# Nanobody variants against an Actinomycetota mRNA interferase

Target mRNA interferase (possibly a single domain): MVTARGNVHWVDLGEPRGSEPAKRRPALVVQADALNASRLGTVIVAVVTSNTARAALPGNVFLPMAFSGLSRDSAVNLTALATLDKRDLGEHVGTLSGHVMDAVEKELRVVLGLQRPF

Starting nanobody (numbered sequentially, like the target): EVQLVESGGGLVQPGGSLTLSCAASGFGVPTIFQAWYRQAPGKKRELVAGIIRGGHKLYMDSVKGRFTISRDNAKNSVYLQMNSLRAEDTAVYYCARNSLSPDDPNGSYWSWGQGTLVTVSS

Here is the predicted structure of the unmutated complex.
């Protein structure tokens, strides 16, 4: 299945311990769509958390429920990037609006040190 | 504690304009999100427009291009300029703010105004 930049999926970021179930987390696809549509077997995601206080920290973006498709207000932590197998993306749970993705992109440039001096 | 007071609501004809104002007092905690919500009779409250940290502005699709959110930090105020109003914009409009909790380092909380009624009718 091809996903798109701005989609939020359930992902399993925890390894099961014995009989314990794997932990699921929401994660935002930040990888460019040219790569998402390619033969590349991996996808880059950022962790989403319900801890909205984190949105006050650099590297985090507040995700209003209305613009994220999630069941609650959240924050995306752009300092918590992960590379996953595309086949390990779980259920699609929401898509960020273009406005929110613009804010994510701006903050990601800050996190990665790619912003233009102005 | 942040207190929010809206003003500027009223009766306006379709195609008309209104400016809503939201004055904040008790300002002193870090703000995560400043927003206008609205609630029409029989409907759920919905986010109309917001400003996230860093100044980036968000709009619901149905108001994009017609409404503009802005803020004046010196006056502790947030505004909603509403142009090209339609009957479906009729609602009680609420100023809202999400702020860091002083008592929970992992928590934030919402503050809400009492609302101002906008009626768009011939």
């Amino acid at each position: 299945m091809v996903t798109a930049r701005g989609n939020v999926h359930w992902v399993d970021l925890g390894e099961p311990r014995g009989s314990e179930p794997a932990k699921r987390r929401p994660a935002l696809v930040v990888q460019a769509d040219a790569l998402n549509a390619s033969r590349l077997g991996t996808v880059i995601v950022a962790v989403v958390t319900s801890n909205t206080a984190r949105a006050a920290l650099p590297g985090n973006v507040f995700l209003p429920m209305a613009f994220s498709g999630l069941s609650r207000d959240s924050a995306v932590n752009l300092t918590a990037l992960a590379t996953l197998d595309k086949r390990d993306l779980g259920e699609h749970v929401g898509t960020l609006s273009g406005h929110v993705m613009d804010a994510v992109e701006k903050e990601l440039r800050v996190v990665l040190g790619l912003q233009r001096p102005f | 504690e942040v207190q929010l007071v809206e003003s500027g609501g009223g009766l306006v004809q379709p195609g008309g304009s209104l400016t809503l104002s939201c004055a904040a007092s008790g300002f002193g905690v870090p703000t995560i999100f400043q927003a206008w919500y609205r609630q029409a009779p029989g409907k759920k409250r919905e986010l109309v427009a917001g400003i996230i940290r860093g100044g980036h502005k968000l709009y619901m699709d149905s108001v994009k291009g017609r409404f503009t959110i802005s803020r004046d930090n010196a006056k502790n105020s947030v505004y909603l300029q509403m142009n090209s109003l339609r009957a479906e914009d009729t609602a009680v409009y609420y100023c809202a703010r999400n702020s860091l909790s002083p008592d929970d380092p992992n928590g934030s909380y919402w503050s809400w105004g009492q609302g101002t009624l906008v009626t768009v009718s011939s």

All structures and binding outcomes here are computational predictions and have not been measured.

## 1. L58I+N98D

In the starting nanobody, the first parent, CDR2 residue L58 rests against target P64, F67, H99 and V100, while N98 in CDR3 has no consistent contact. The mutant ranks far worse, and its placement on the target is uncertain. Isoleucine branches closer to the backbone and may fit this patch poorly, but the new charge could also be responsible.

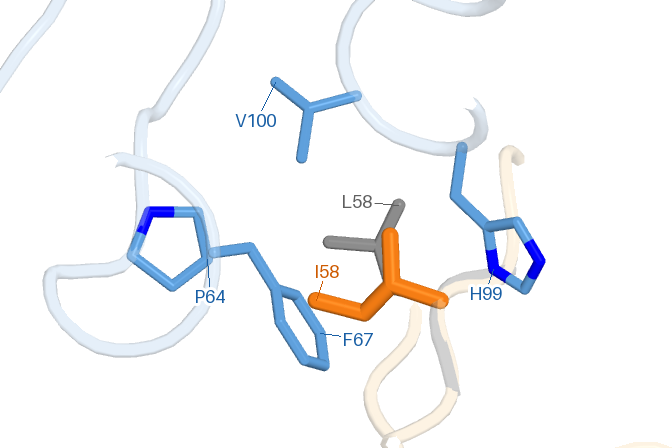
L58I overlaid on the parent's pose near target P64, F67, H99 and V100, with the old side chain gray, the new one orange and target residues blue. Dashes in these pictures mark polar contacts in a single prediction; the text follows the consensus of the predictions, so the two can differ.

## 2. I32Y+L58I

L58I is now paired with a replacement of CDR1 residue I32, which lies against target F62. The calculation strongly disfavors the pair and again finds no reliable binding mode. Suspicion falls on the shared L58I, although the bulky tyrosine may do harm of its own.

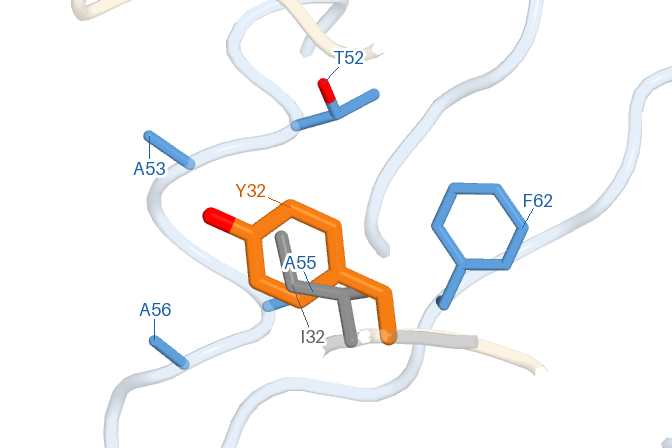
I32Y beside target T52, A53, A55, A56 and F62.

## 3. G54T+S101D

G54 in CDR2 grazes target K106, and S101 in CDR3 has no regular partner. Predicted binding is stronger, and this mutant becomes the parent. T54 only brushes target E107, and D101 makes no lasting contact. Elsewhere, binder I32 gains target A55 and A56, while binder K64 loses target H99. The loops may settle differently, but neither replacement can be credited alone.

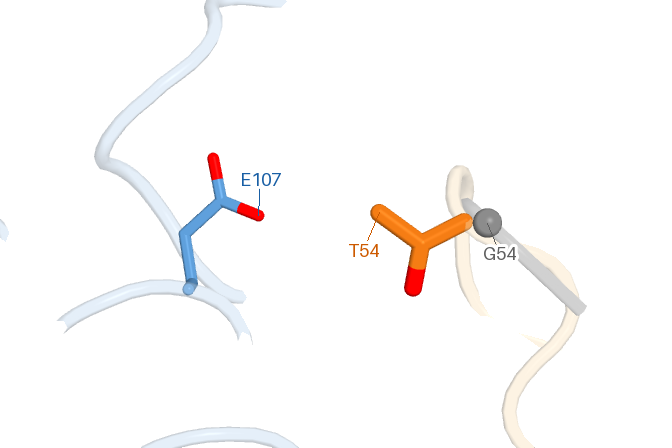
G54T beside target E107.

## 4. F33V+N98F

F33 in CDR1 sits against target F62 and P64, whereas binder N98 has no stable contact. This mutant ranks much worse and cannot be placed with confidence. Valine probably fails to cover the surface that the ring did, though a large side chain at 98 could also disturb CDR3.

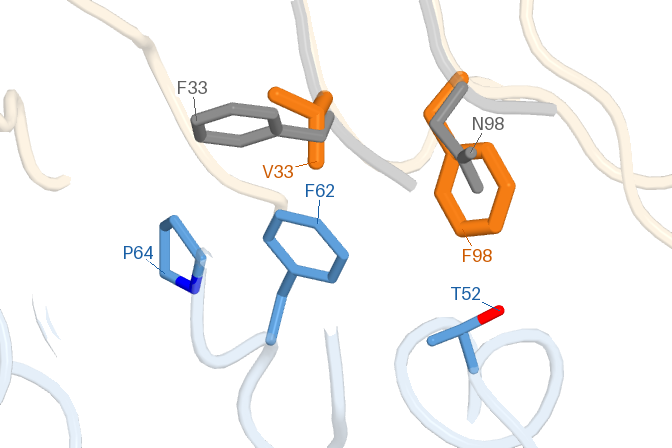
F33V+N98F with target T52, F62 and P64.

## 5. N106L+W110M

In CDR3, N106 hydrogen-bonds to target N51, while W110 leans on target F62 and hydrogen-bonds to D73. Predicted binding is weaker, so the parent stays. L106 merely skims target N51 and A53, and M110 skims D73, although binder I32 gains target A53. Losing the hydrogen bonds and aromatic packing is the likely cost.

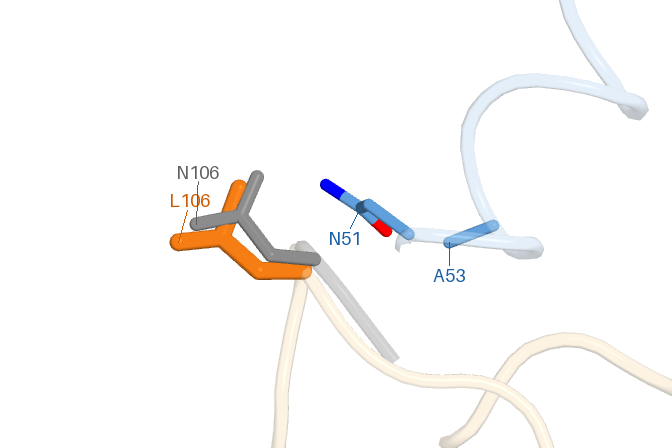
N106L near target N51 and A53.

## 6. G107V

G107 in CDR3 makes glancing contact with target A53. Valine is favored by the calculation and carried forward. Its own contact remains marginal, but binder I32 and S108 now both sit against A53. Replacing a flexible glycine may steady the loop and help nearby residues pack.

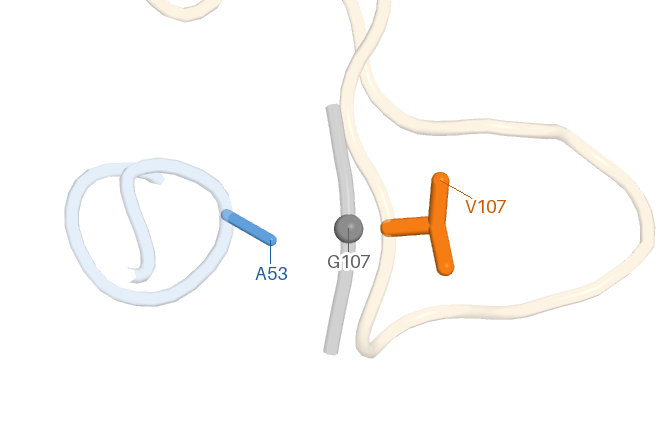
G107V next to target A53.

## 7. F33Y

This replacement adds a hydroxyl to the binder ring that covers target F62 and P64. The mutant ranks worse and is set aside. Tyrosine keeps both partners, so the contacts do not explain the result. One possibility is that a polar group is costly to bury on this nonpolar surface.

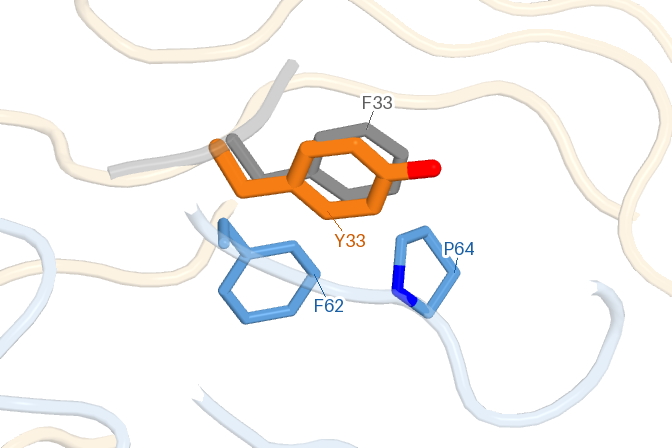
F33Y with target F62 and P64.

## 8. K57P+V107K

K57 in CDR2 lightly touches target H99, as V107 does target A53. The pair ranks better and becomes the parent. Both new residues keep the same faint contacts, which leaves the gain unexplained. Proline might stiffen the backbone between binder H56 and L58, but its effect is not separated from that of the lysine.

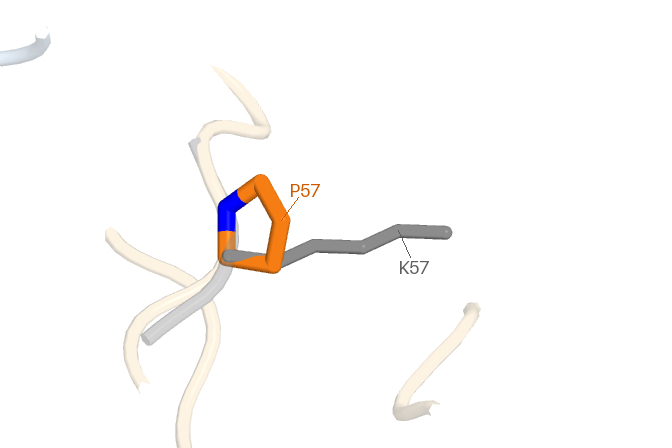
K57P, with no target residue near enough to be drawn.

## 9. I52F+P105V

In the parent, CDR2 residue I52 just reaches target V61, F62 and A103, and P105 in CDR3 grazes target A53. The calculation disfavors this mutant. F52 packs against target V61, F62, V100 and A103, V105 stays peripheral, and binder W110 gains a hydrogen bond to target D73.

However, binder Y59 trades its backbone hydrogen bond to target H99 for packing, and binder L58 and M60 lose target P64 and A66, respectively. The larger ring may win its contacts by displacing its neighbors, though P105V could contribute to the decline.

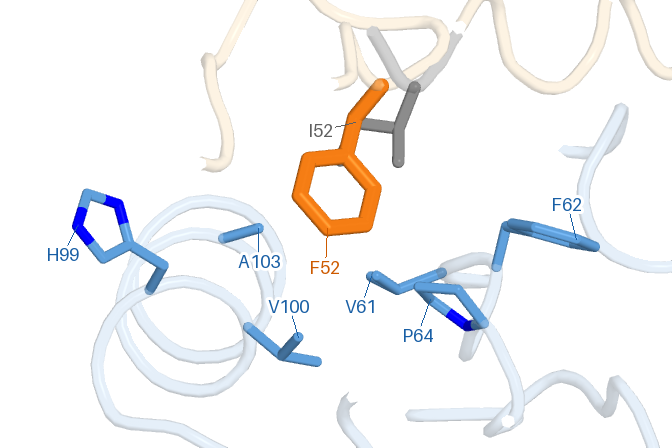
I52F among target V61, F62, P64, H99, V100 and A103.

## 10. L58D+L100F

Binder L58 nestles against target P64, F67 and V100, and L100 in CDR3 covers target A53 and A56. Predicted binding is far weaker, with no dependable model of the complex. A carboxylate is probably ill suited to the hydrophobic patch, and phenylalanine may also crowd the two alanines.

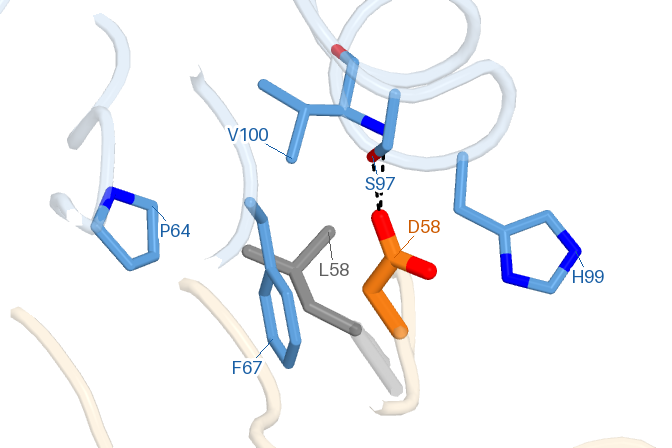
L58D near target P64, F67, S97, H99 and V100.

## 11. Y59L

Y59 in CDR2 hydrogen-bonds to target H99 through its own backbone. The ranking is essentially unchanged, and the parent is kept. Leucine preserves the bond, although binder K64 loses its packing against H99. A main-chain interaction plausibly makes the side chain less important here.

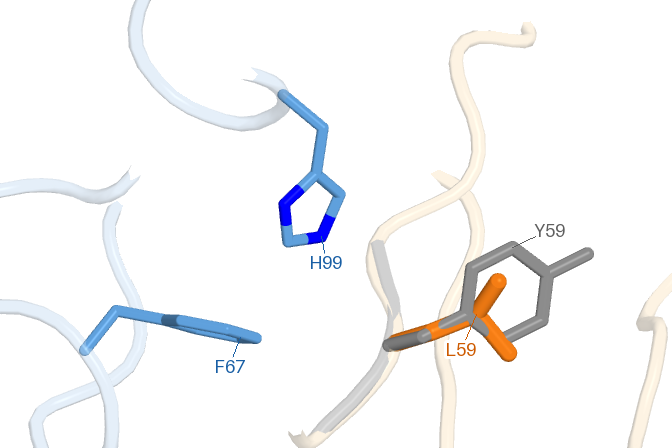
Y59L with target F67 and H99.

## 12. N106T+S108R

Binder N106 now only brushes target N51 and A53, while S108, also in CDR3, hydrogen-bonds to target T52 and rests on A53. The mutant is strongly disfavored by the calculation. T106 grazes A53, and R108 keeps the serine's contacts while adding packing against T52. Yet binder I32, L47 and W110 lose target A53, A66 and F62, respectively. The long arginine may shift the whole nanobody, though a role for N106T cannot be excluded.

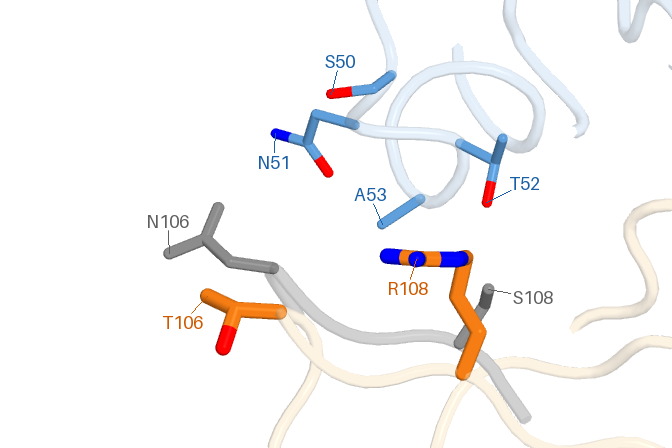
N106T+S108R beside target S50, N51, T52 and A53.

## 13. R53F

R53 in CDR2 hydrogen-bonds to the target backbone at A55, L57 and N60, lies against A56 and forms a salt bridge with E107. With phenylalanine, predicted binding is weaker. Only faint contacts with target A55 and A56 remain, probably because the ring offers neither hydrogen-bond donors nor a positive charge.

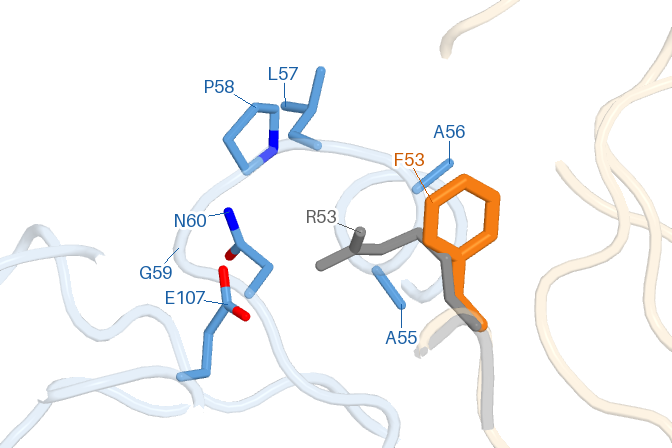
R53F with target A55 through N60 and E107.

## 14. I32L

Binder I32 spans target A53, A55, A56 and F62. Leucine ranks about level with the parent and is not adopted. It reaches the same residues, while binder N98 gains target F62 and binder R53 loses its bond to the backbone of target N60. This nonpolar surface appears to accept either isomer.

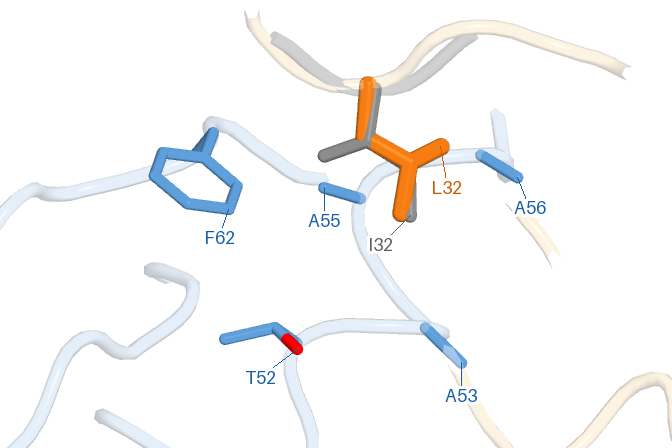
I32L near target T52, A53, A55, A56 and F62.

## 15. L58V

This replacement shortens the binder side chain that meets target P64, F67 and V100. The mutant ranks worse. Valine keeps F67 and V100 and picks up target H99, but loses P64. Leucine's reach and branching seem to suit the site, consistent with the isoleucine and aspartate double mutants.

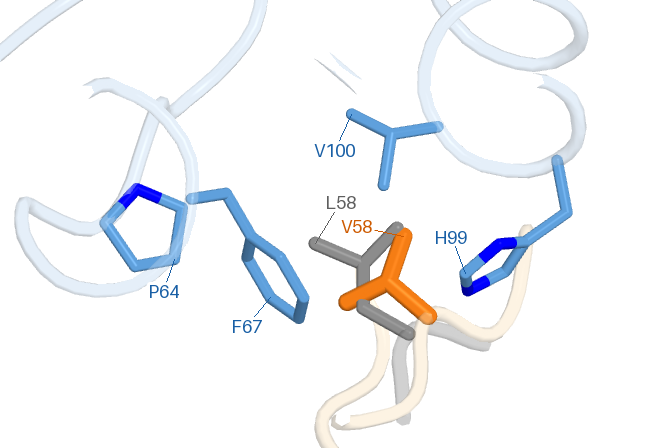
L58V among target P64, F67, H99 and V100.

## 16. P105A+K107V

Binder P105 and K107 both lie at the edge of contact with target A53. Predicted binding is about the same, and the parent stands. The new residues are equally peripheral, suggesting tolerant positions. The return to valine at no clear cost hints that K57P drove the gain in mutant 8, though P105A clouds the comparison.

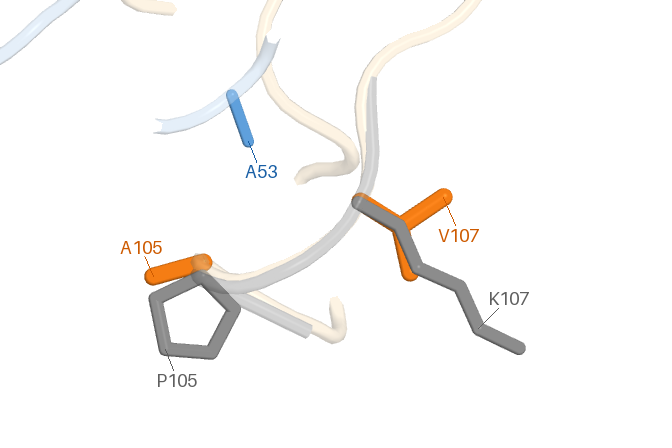
P105A+K107V beside target A53.

## What the target wants from a binder

The best design is mutant 8, which carries G54T+K57P+S101D+G107K relative to the start. It ranks far better than the start, and its interface is predicted with confidence.

Final sequence: EVQLVESGGGLVQPGGSLTLSCAASGFGVPTIFQAWYRQAPGKKRELVAGIIRTGHPLYMDSVKGRFTISRDNAKNSVYLQMNSLRAEDTAVYYCARNSLDPDDPNKSYWSWGQGTLVTVSS

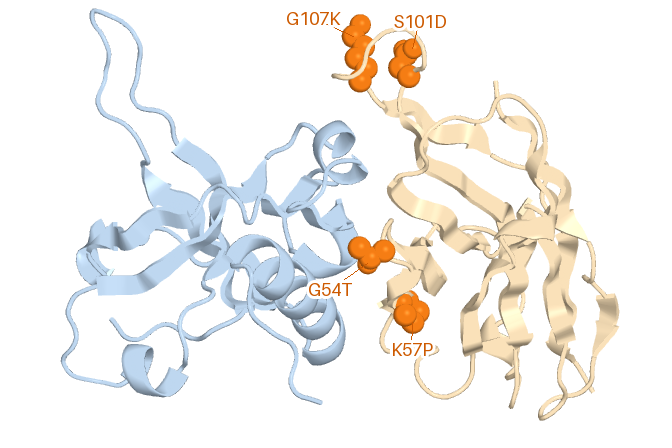
The final complex, with the target pale blue, the nanobody pale orange and side chains that differ from the start as orange spheres.

The predictions favor nonpolar cover for target F62, P64, F67 and V100, with phenylalanine at binder position 33 and leucine at 58, supported by L47, M60 and W110. Isoleucine or leucine at binder position 32 joins L100 over target A53 and A56. Among polar contacts, they favor arginine at 53, facing the target backbone and E107. The modelled interface also holds hydrogen bonds from binder S108 to target T52, and from binder H56 and the backbone of position 59 to target H99.

The favored replacements all lie at loop positions with little direct contact, where they may act through loop shape. The calculations argue against adding a hydroxyl at 33, shortening 58 or exchanging R53 for phenylalanine. With less certainty, since the evidence comes from paired replacements, they also discourage valine at 33, isoleucine or aspartate at 58, extra bulk at 52 or 108, and losing the ring at 110.